# Fitting a minibinder to the exodeoxyribonuclease 7 small subunit

A phenylalanine midway along the exodeoxyribonuclease 7 small subunit from Cyanobacteriota meets both helices of a 76-residue minibinder. It belongs to a long, nonpolar stripe on the target, bordered by glutamates.

Target: MVFPKESKDWNYETAISSVEEMIQKIESGDLPLETVFSQFELAVEQVNQCEQFLNQGMGKMNLMIETLEDCEEEF

Starting binder: MKKRKKKIKNFLKKFLKDNKIIINRLIRMLKALDKYPISKSIKKIFKKELRKKLRRMLIQAQQVEEMIEKVDKIDN

Here is the predicted structure of the unmutated complex.
Amino acid sequence: MVFPKESKDWNYETAISSVEEMIQKIESGDLPLETVFSQFELAVEQVNQCEQFLNQGMGKMNLMIETLEDCEEEF
Amino acid sequence: MKKRKKKIKNFLKKFLKDNKIIINRLIRMLKALDKYPISKSIKKIFKKELRKKLRRMLIQAQQVEEMIEKVDKIDN
């Protein structure tokens, strides 16, 4: 279970969509160079937040798997 | 327990999917970076940071794949 670390202003699904939109704009080649830098840095920050969200969920998933193993051992 | 096992497995599969989406985004950012006429020194700094993140995400994907296999081996 991924715990609710999301805030009113930040949500994982929205962040992933925003990163996709930023990448598509960068890939289009239509952006001025100065705009590309700002968009790139924004995309990196959103990826960082997504990575942190997934890392925290990983710890919880390991605990949940251990619970399954414990039940099996108890028989 | 079969129901708990299935729920945990579905969670892990969603993690793997989300992880692969981020990996795809990082690869595309690396390719886009080569496309723009920026100085070699700035490009090198950005590439180093993006490659570091990509390596971490690839390791996580392998770990999640191993977790899925572990759950599959748990009886019932």

All structures and binding outcomes here are computational estimates, and none has been measured. Each round makes one or more swaps in the reference, the best binder so far, and they carry forward only where stated.

## Along the first helix

Q: Binder Arg25 lies against target Val19, Glu20 and Ile23, forming a salt bridge with Glu20, while binder Met29 touches target Ile23, Phe40, Ala43 and Val44. Would R25V/M29N be preferred over the starting design?

A: No, the reference is predicted to bind better. The variant cannot be placed reliably, but shorter side chains, one of them polar, probably cover this patch poorly.

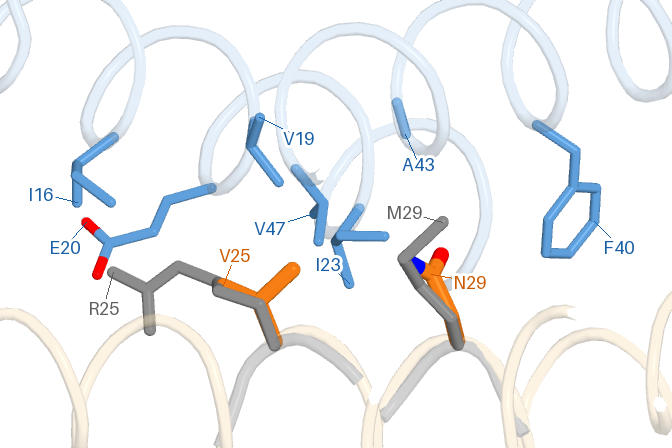
R25V/M29N near target Glu20, Ile23 and Phe40, with old side chains gray, new ones orange and target residues blue. In every panel, a dashed line is a polar contact in that particular model; only those that persist from model to model count as bonds in the text.

Q: Binder Ile8 rests on target Met64 and Leu68. Could you tell me whether I8K improves affinity?

A: No, predicted affinity drops. No trustworthy bound structure emerges; a charge is likely unwelcome among these oily neighbours.

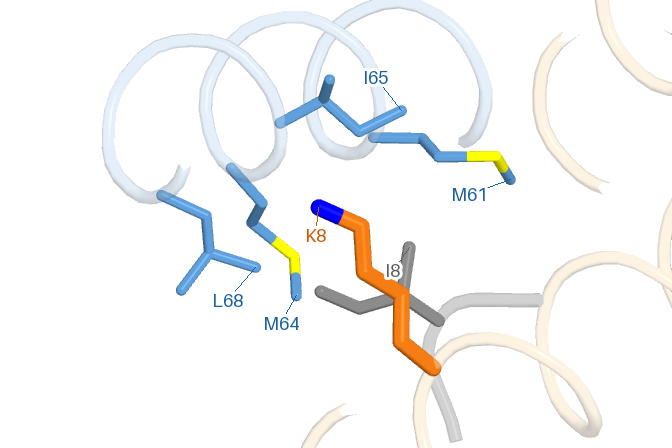
I8K beside target Met61, Met64, Ile65 and Leu68.

Q: Binder Arg28 pairs with target Glu20 and Glu27, Ala32 grazes target Ile26, and second-helix Leu50 meets target Phe40. Before I order R28F/A32R/L50F, does it hurt binding?

A: Yes, modelled binding suffers. The variant's placement is uncertain. Losing the salt bridges is a plausible cause, though crowding by either enlarged neighbour could contribute.

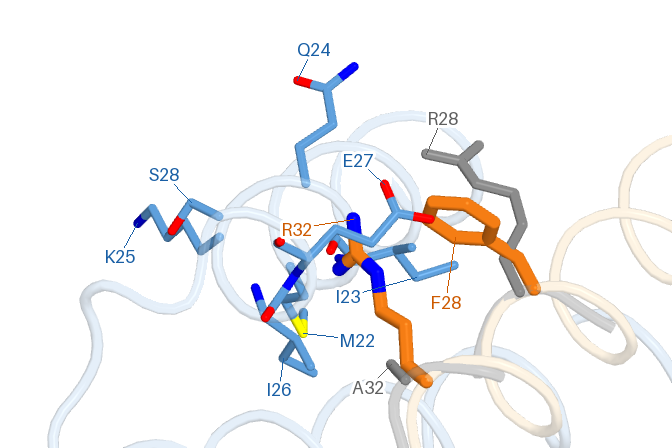
R28F/A32R, laid onto the earlier design's pose, near target Ile23, Ile26 and Glu27.

## Packing across both helices

Q: Binder Phe46, on the second helix, leans on target Phe37 and Phe40. Would F46V be preferred over the reference?

A: No, neither is predicted to bind better. Valine keeps only target Phe40, while binder Ile22 picks up target Leu54. The binder's ring seems dispensable here.

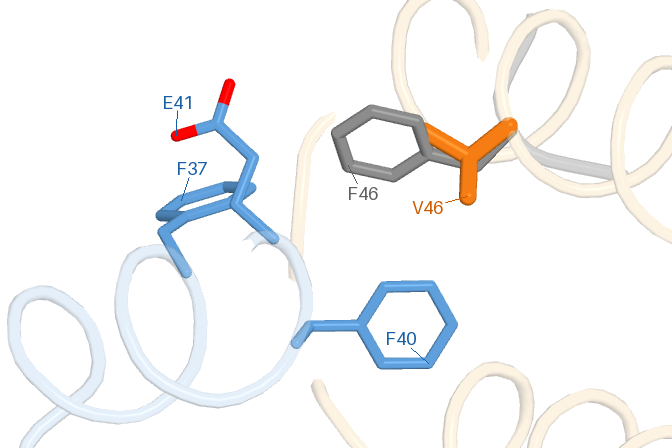
F46V beside target Phe37 and Phe40.

Q: Binder Met1 touches target Cys71, Leu26 meets target Val47, and loop residue Pro37 skims target Leu33. Does M1L/L26I/P37I improve affinity?

A: No, computed affinity is steady. The new Leu1 meets target Leu68 instead, and the other positions keep their partners, suggesting an even exchange of nonpolar surface.

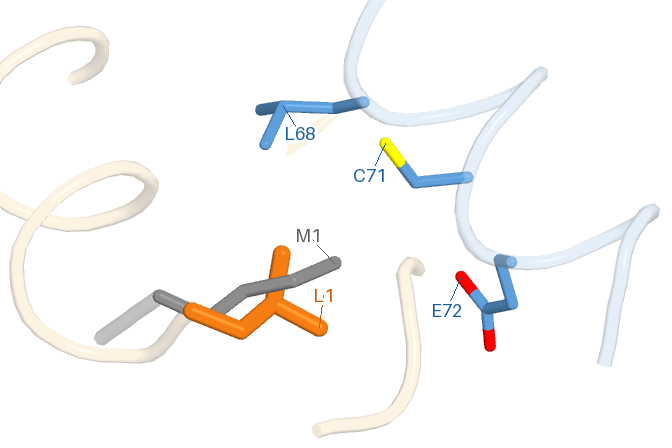
M1L near target Leu68 and Cys71.

Q: Binder Gln60, on the second helix, hydrogen-bonds to target Asn55. Before Q60R goes on the order sheet, does it hurt binding?

A: No, the prediction is essentially neutral. Arginine keeps that bond and adds contact with target Met58, apparently too little to matter.

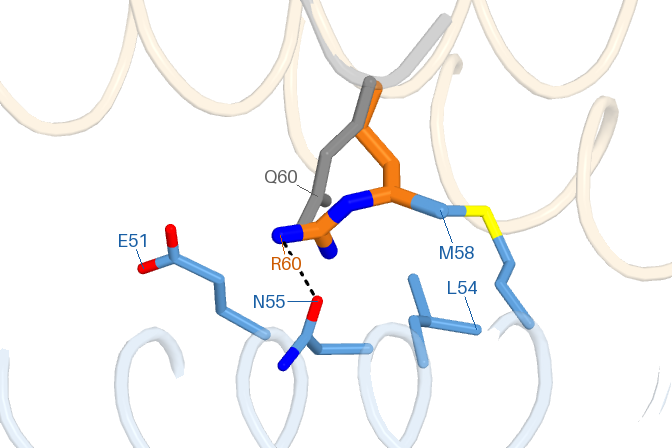
Q60R beside target Asn55 and Met58.

Q: Binder Ile22, on the first helix, sits against target Ile16 and Cys50. Would I22V engage the target better than the reference?

A: No, neither has a predicted edge. Valine touches target Tyr12 instead, and binder Arg56 settles against target Glu51, so gains may offset losses.

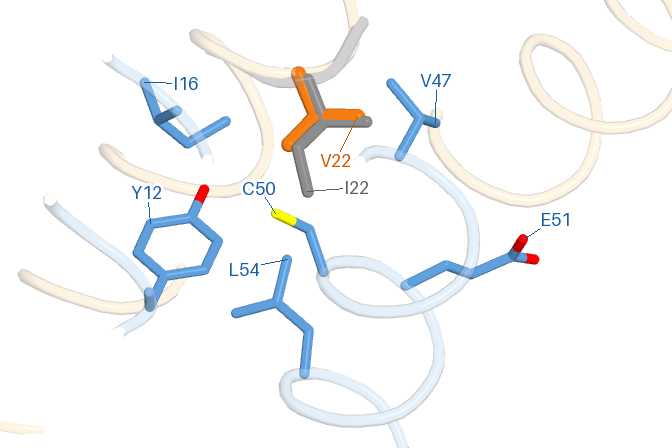
I22V among target Tyr12, Ile16 and Cys50.

## Beside the target's glutamates

Q: Binder Lys14, on the first helix, forms a salt bridge with target Glu13. Can you say whether K14H improves affinity?

A: No, expected affinity is unchanged. Histidine finds no lasting partner, but binder Asp18 also no longer sits near target Glu13. Less repulsion may balance the lost bridge.

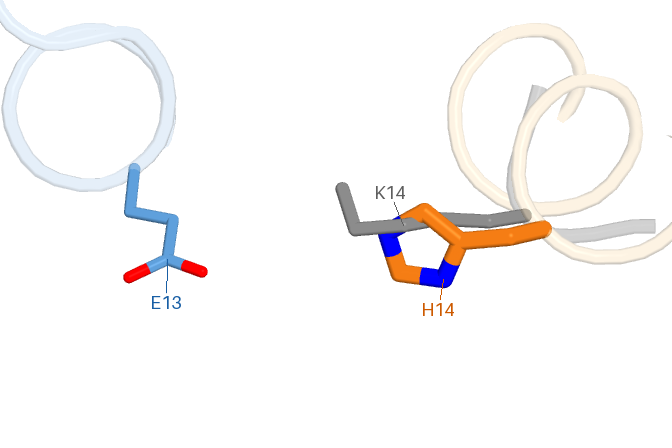
K14H near target Glu13.

Q: Binder Lys70, late in the second helix, touches target Ile65 and pairs with target Glu69. Before I order K70R, does it hurt binding?

A: No, it is predicted to help, and K70R enters the reference. Arginine keeps both partners and hydrogen-bonds to target Asn62, probably because its broad charged tip can span more polar groups. Elsewhere, binder Asp18 gains a hydrogen bond to target Tyr12.

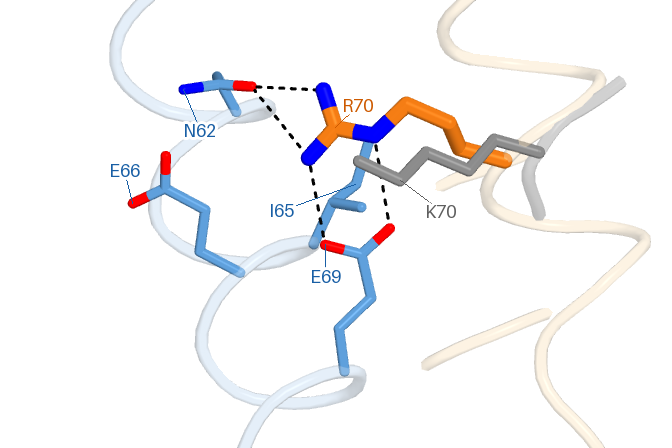
K70R beside target Asn62, Ile65 and Glu69.

Q: Binder Gln63 rests on target Met58, and Arg70 holds target Asn62, Ile65 and Glu69. Would Q63Y/R70Q be preferred?

A: No, the reference binds better in the model. The new Tyr63 bonds to target Asn62, but Gln70 hardly reaches target Glu69. The missing salt bridge may be responsible, though neither swap is tested alone.

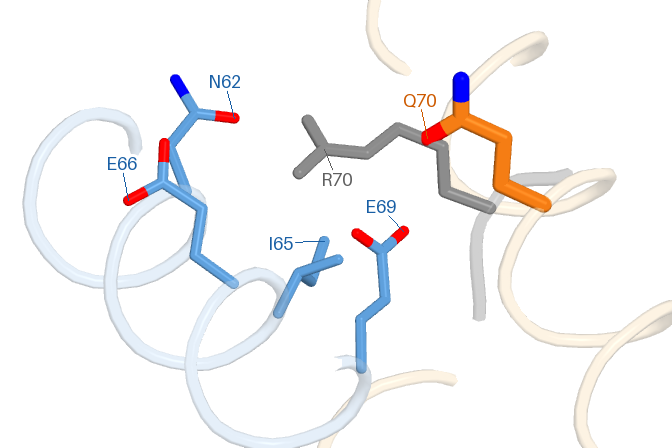
R70Q near target Asn62, Ile65 and Glu69.

Q: Binder Met57, midway along the second helix, lies against target Glu51. Could you tell me whether M57F improves affinity?

A: Yes, predicted affinity improves, and the swap is kept. The ring retains target Glu51 and reaches target Val47, which binder Leu26 releases. A broad, rigid side chain may fill this space better.

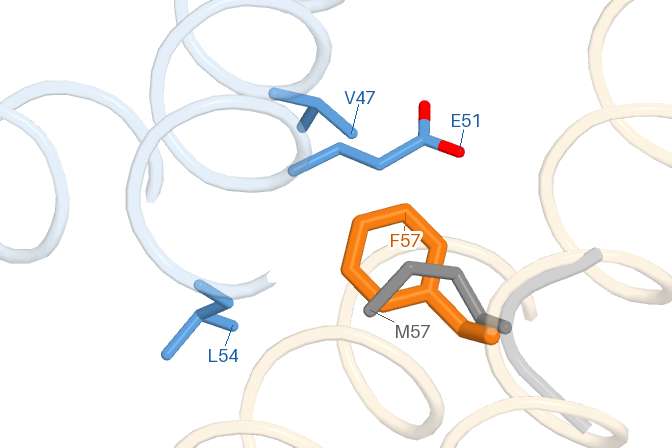
M57F beside target Val47, Glu51 and Leu54.

## Around the target's aromatic rings

Q: Binder Phe15 covers target Leu54, Gly57 and Met58, and Asp18 bonds to target Tyr12. Binder Tyr36, in the loop, bonds to the target backbone at Ile26 and Gly29, while Arg70 pairs with target Glu69. Before I order F15Y/D18V/Y36S/R70H, does it hurt binding?

A: Yes, computed binding suffers. The new Tyr15 and Val18 reach target Phe3, but Ser36 loses the backbone bonds and most packing, and His70 replaces the salt bridge with a hydrogen bond. Together, the losses probably outweigh the gains.

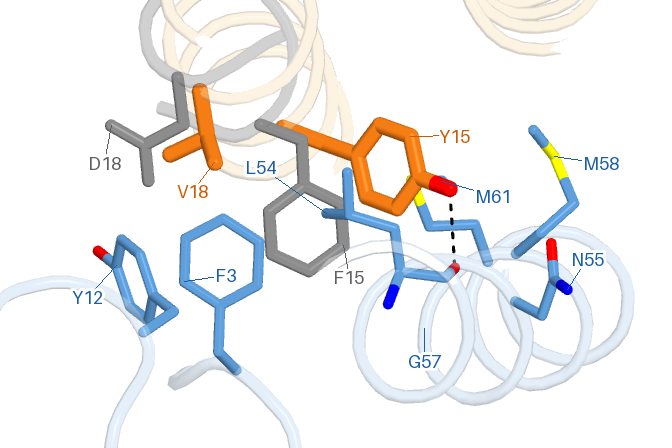
F15Y/D18V among target Phe3, Tyr12, Leu54 and Met58.

Q: Binder Asp18 touches target Tyr12 and Ile16 near the like charge of target Glu13, while Asp75, in the binder's tail, brushes target Glu72. Would D18M/D75P be preferred?

A: Yes, it is predicted to bind better and becomes the reference. Met18 nestles against target Tyr12, Phe53 and Leu54, and Pro75 rests on target Glu72. Removing acids near glutamates plausibly helps, but either swap could account for the gain.

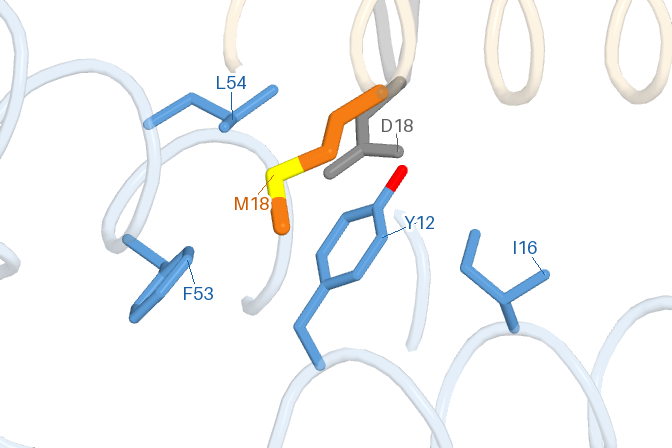
D18M among target Tyr12, Phe53 and Leu54.

Q: Binder Met18 meets target Tyr12, Phe53 and Leu54, and Arg25 pairs with target Glu20. Binder Met29 touches target Ile23, Phe40 and Ala43, and Phe46 meets target Phe37 and Phe40. Does M18A/R25L/M29L/F46M improve affinity?

A: Yes, modelled affinity improves, and all four swaps carry forward. Ala18 keeps target Tyr12, Leu25 covers target Val19, Glu20 and Ile23 without a salt bridge, Leu29 trades target Ala43 for Ile26, and Met46 retains both target rings. Leucines may suit the stripe better than the earlier valine and asparagine, though no swap is isolated.

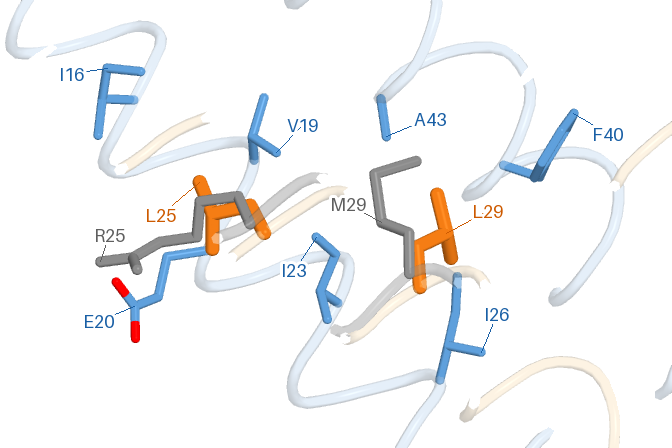
R25L/M29L against target Val19, Ile23, Ile26 and Phe40.

Q: Binder Glu49, on the second helix, only grazes target Phe40 and Val44. Before E49R goes on the order sheet, does it hurt binding?

A: No, it is computed to be essentially neutral. Arginine forms a salt bridge with target Glu41, and the contacts do not explain why this brings no gain.

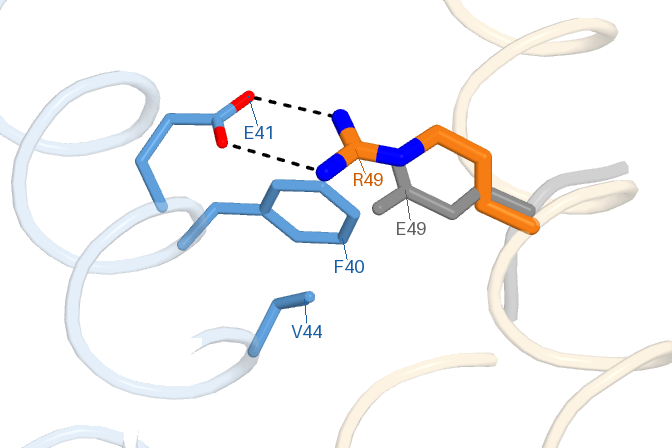
E49R near target Phe40, Glu41 and Val44.

Q: On the first helix, binder Phe11 touches target Met61, and Phe15 covers target Leu54, Gly57 and Met58; binder Glu49 still makes little contact. Would F11V/F15I/E49R be preferred?

A: Yes, it is predicted to bind better, and all three swaps stay. Val11 and Ile15 both reach target Phe3, binder Ala18 takes over target Leu54, and Arg49 pairs with target Glu41. Since E49R alone is neutral, the gain likely involves one or both smaller side chains making room for the target's ring.

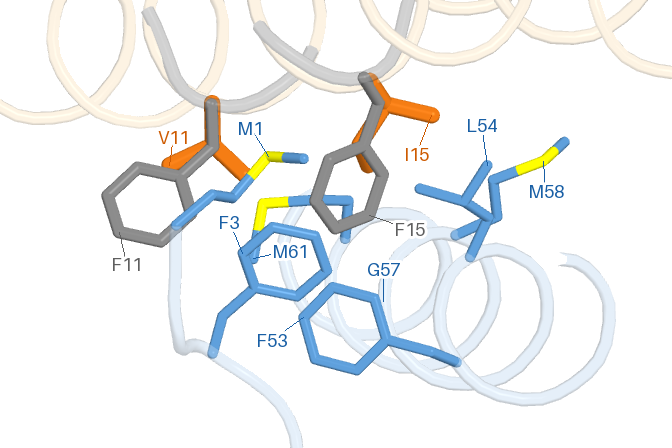
F11V/F15I among target Phe3, Gly57, Met58 and Met61.

## The whole interface

The best design overall carries F11V/F15I/D18A/R25L/M29L/F46M/E49R/M57F/K70R/D75P and is predicted to bind far better than the start.

Final binder: MKKRKKKIKNVLKKILKANKIIINLLIRLLKALDKYPISKSIKKIMKKRLRKKLRRFLIQAQQVEEMIERVDKIPN

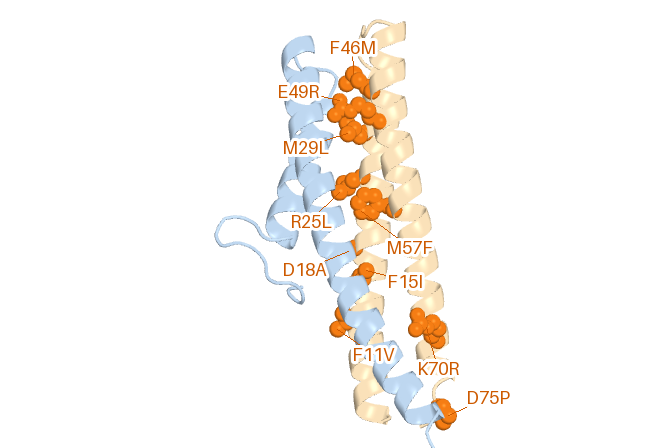
The final complex, with the target pale blue, the binder pale orange and side chains that differ from the start as orange spheres.

The predictions favor a continuous nonpolar face. Binder Ile8, Val11 and Ile15 cover the region around target Phe3 and Met61, with an uncharged position 18 beside target Tyr12. Binder Leu25 and Leu29 cover target Ile23, Met46 and Leu50 meet target Phe40, and Phe57 reaches target Val47. Of these, only Phe57 shows its advantage as a lone swap.

At the edges, they favor binder Arg70 between target Asn62 and Glu69. Grouped swaps also suggest keeping binder Arg28 by the target's glutamates and Tyr36 against its backbone. They argue against lysine at binder position 8, against shortening positions 25 and 29 to valine and asparagine together, and against assuming that every added salt bridge will help.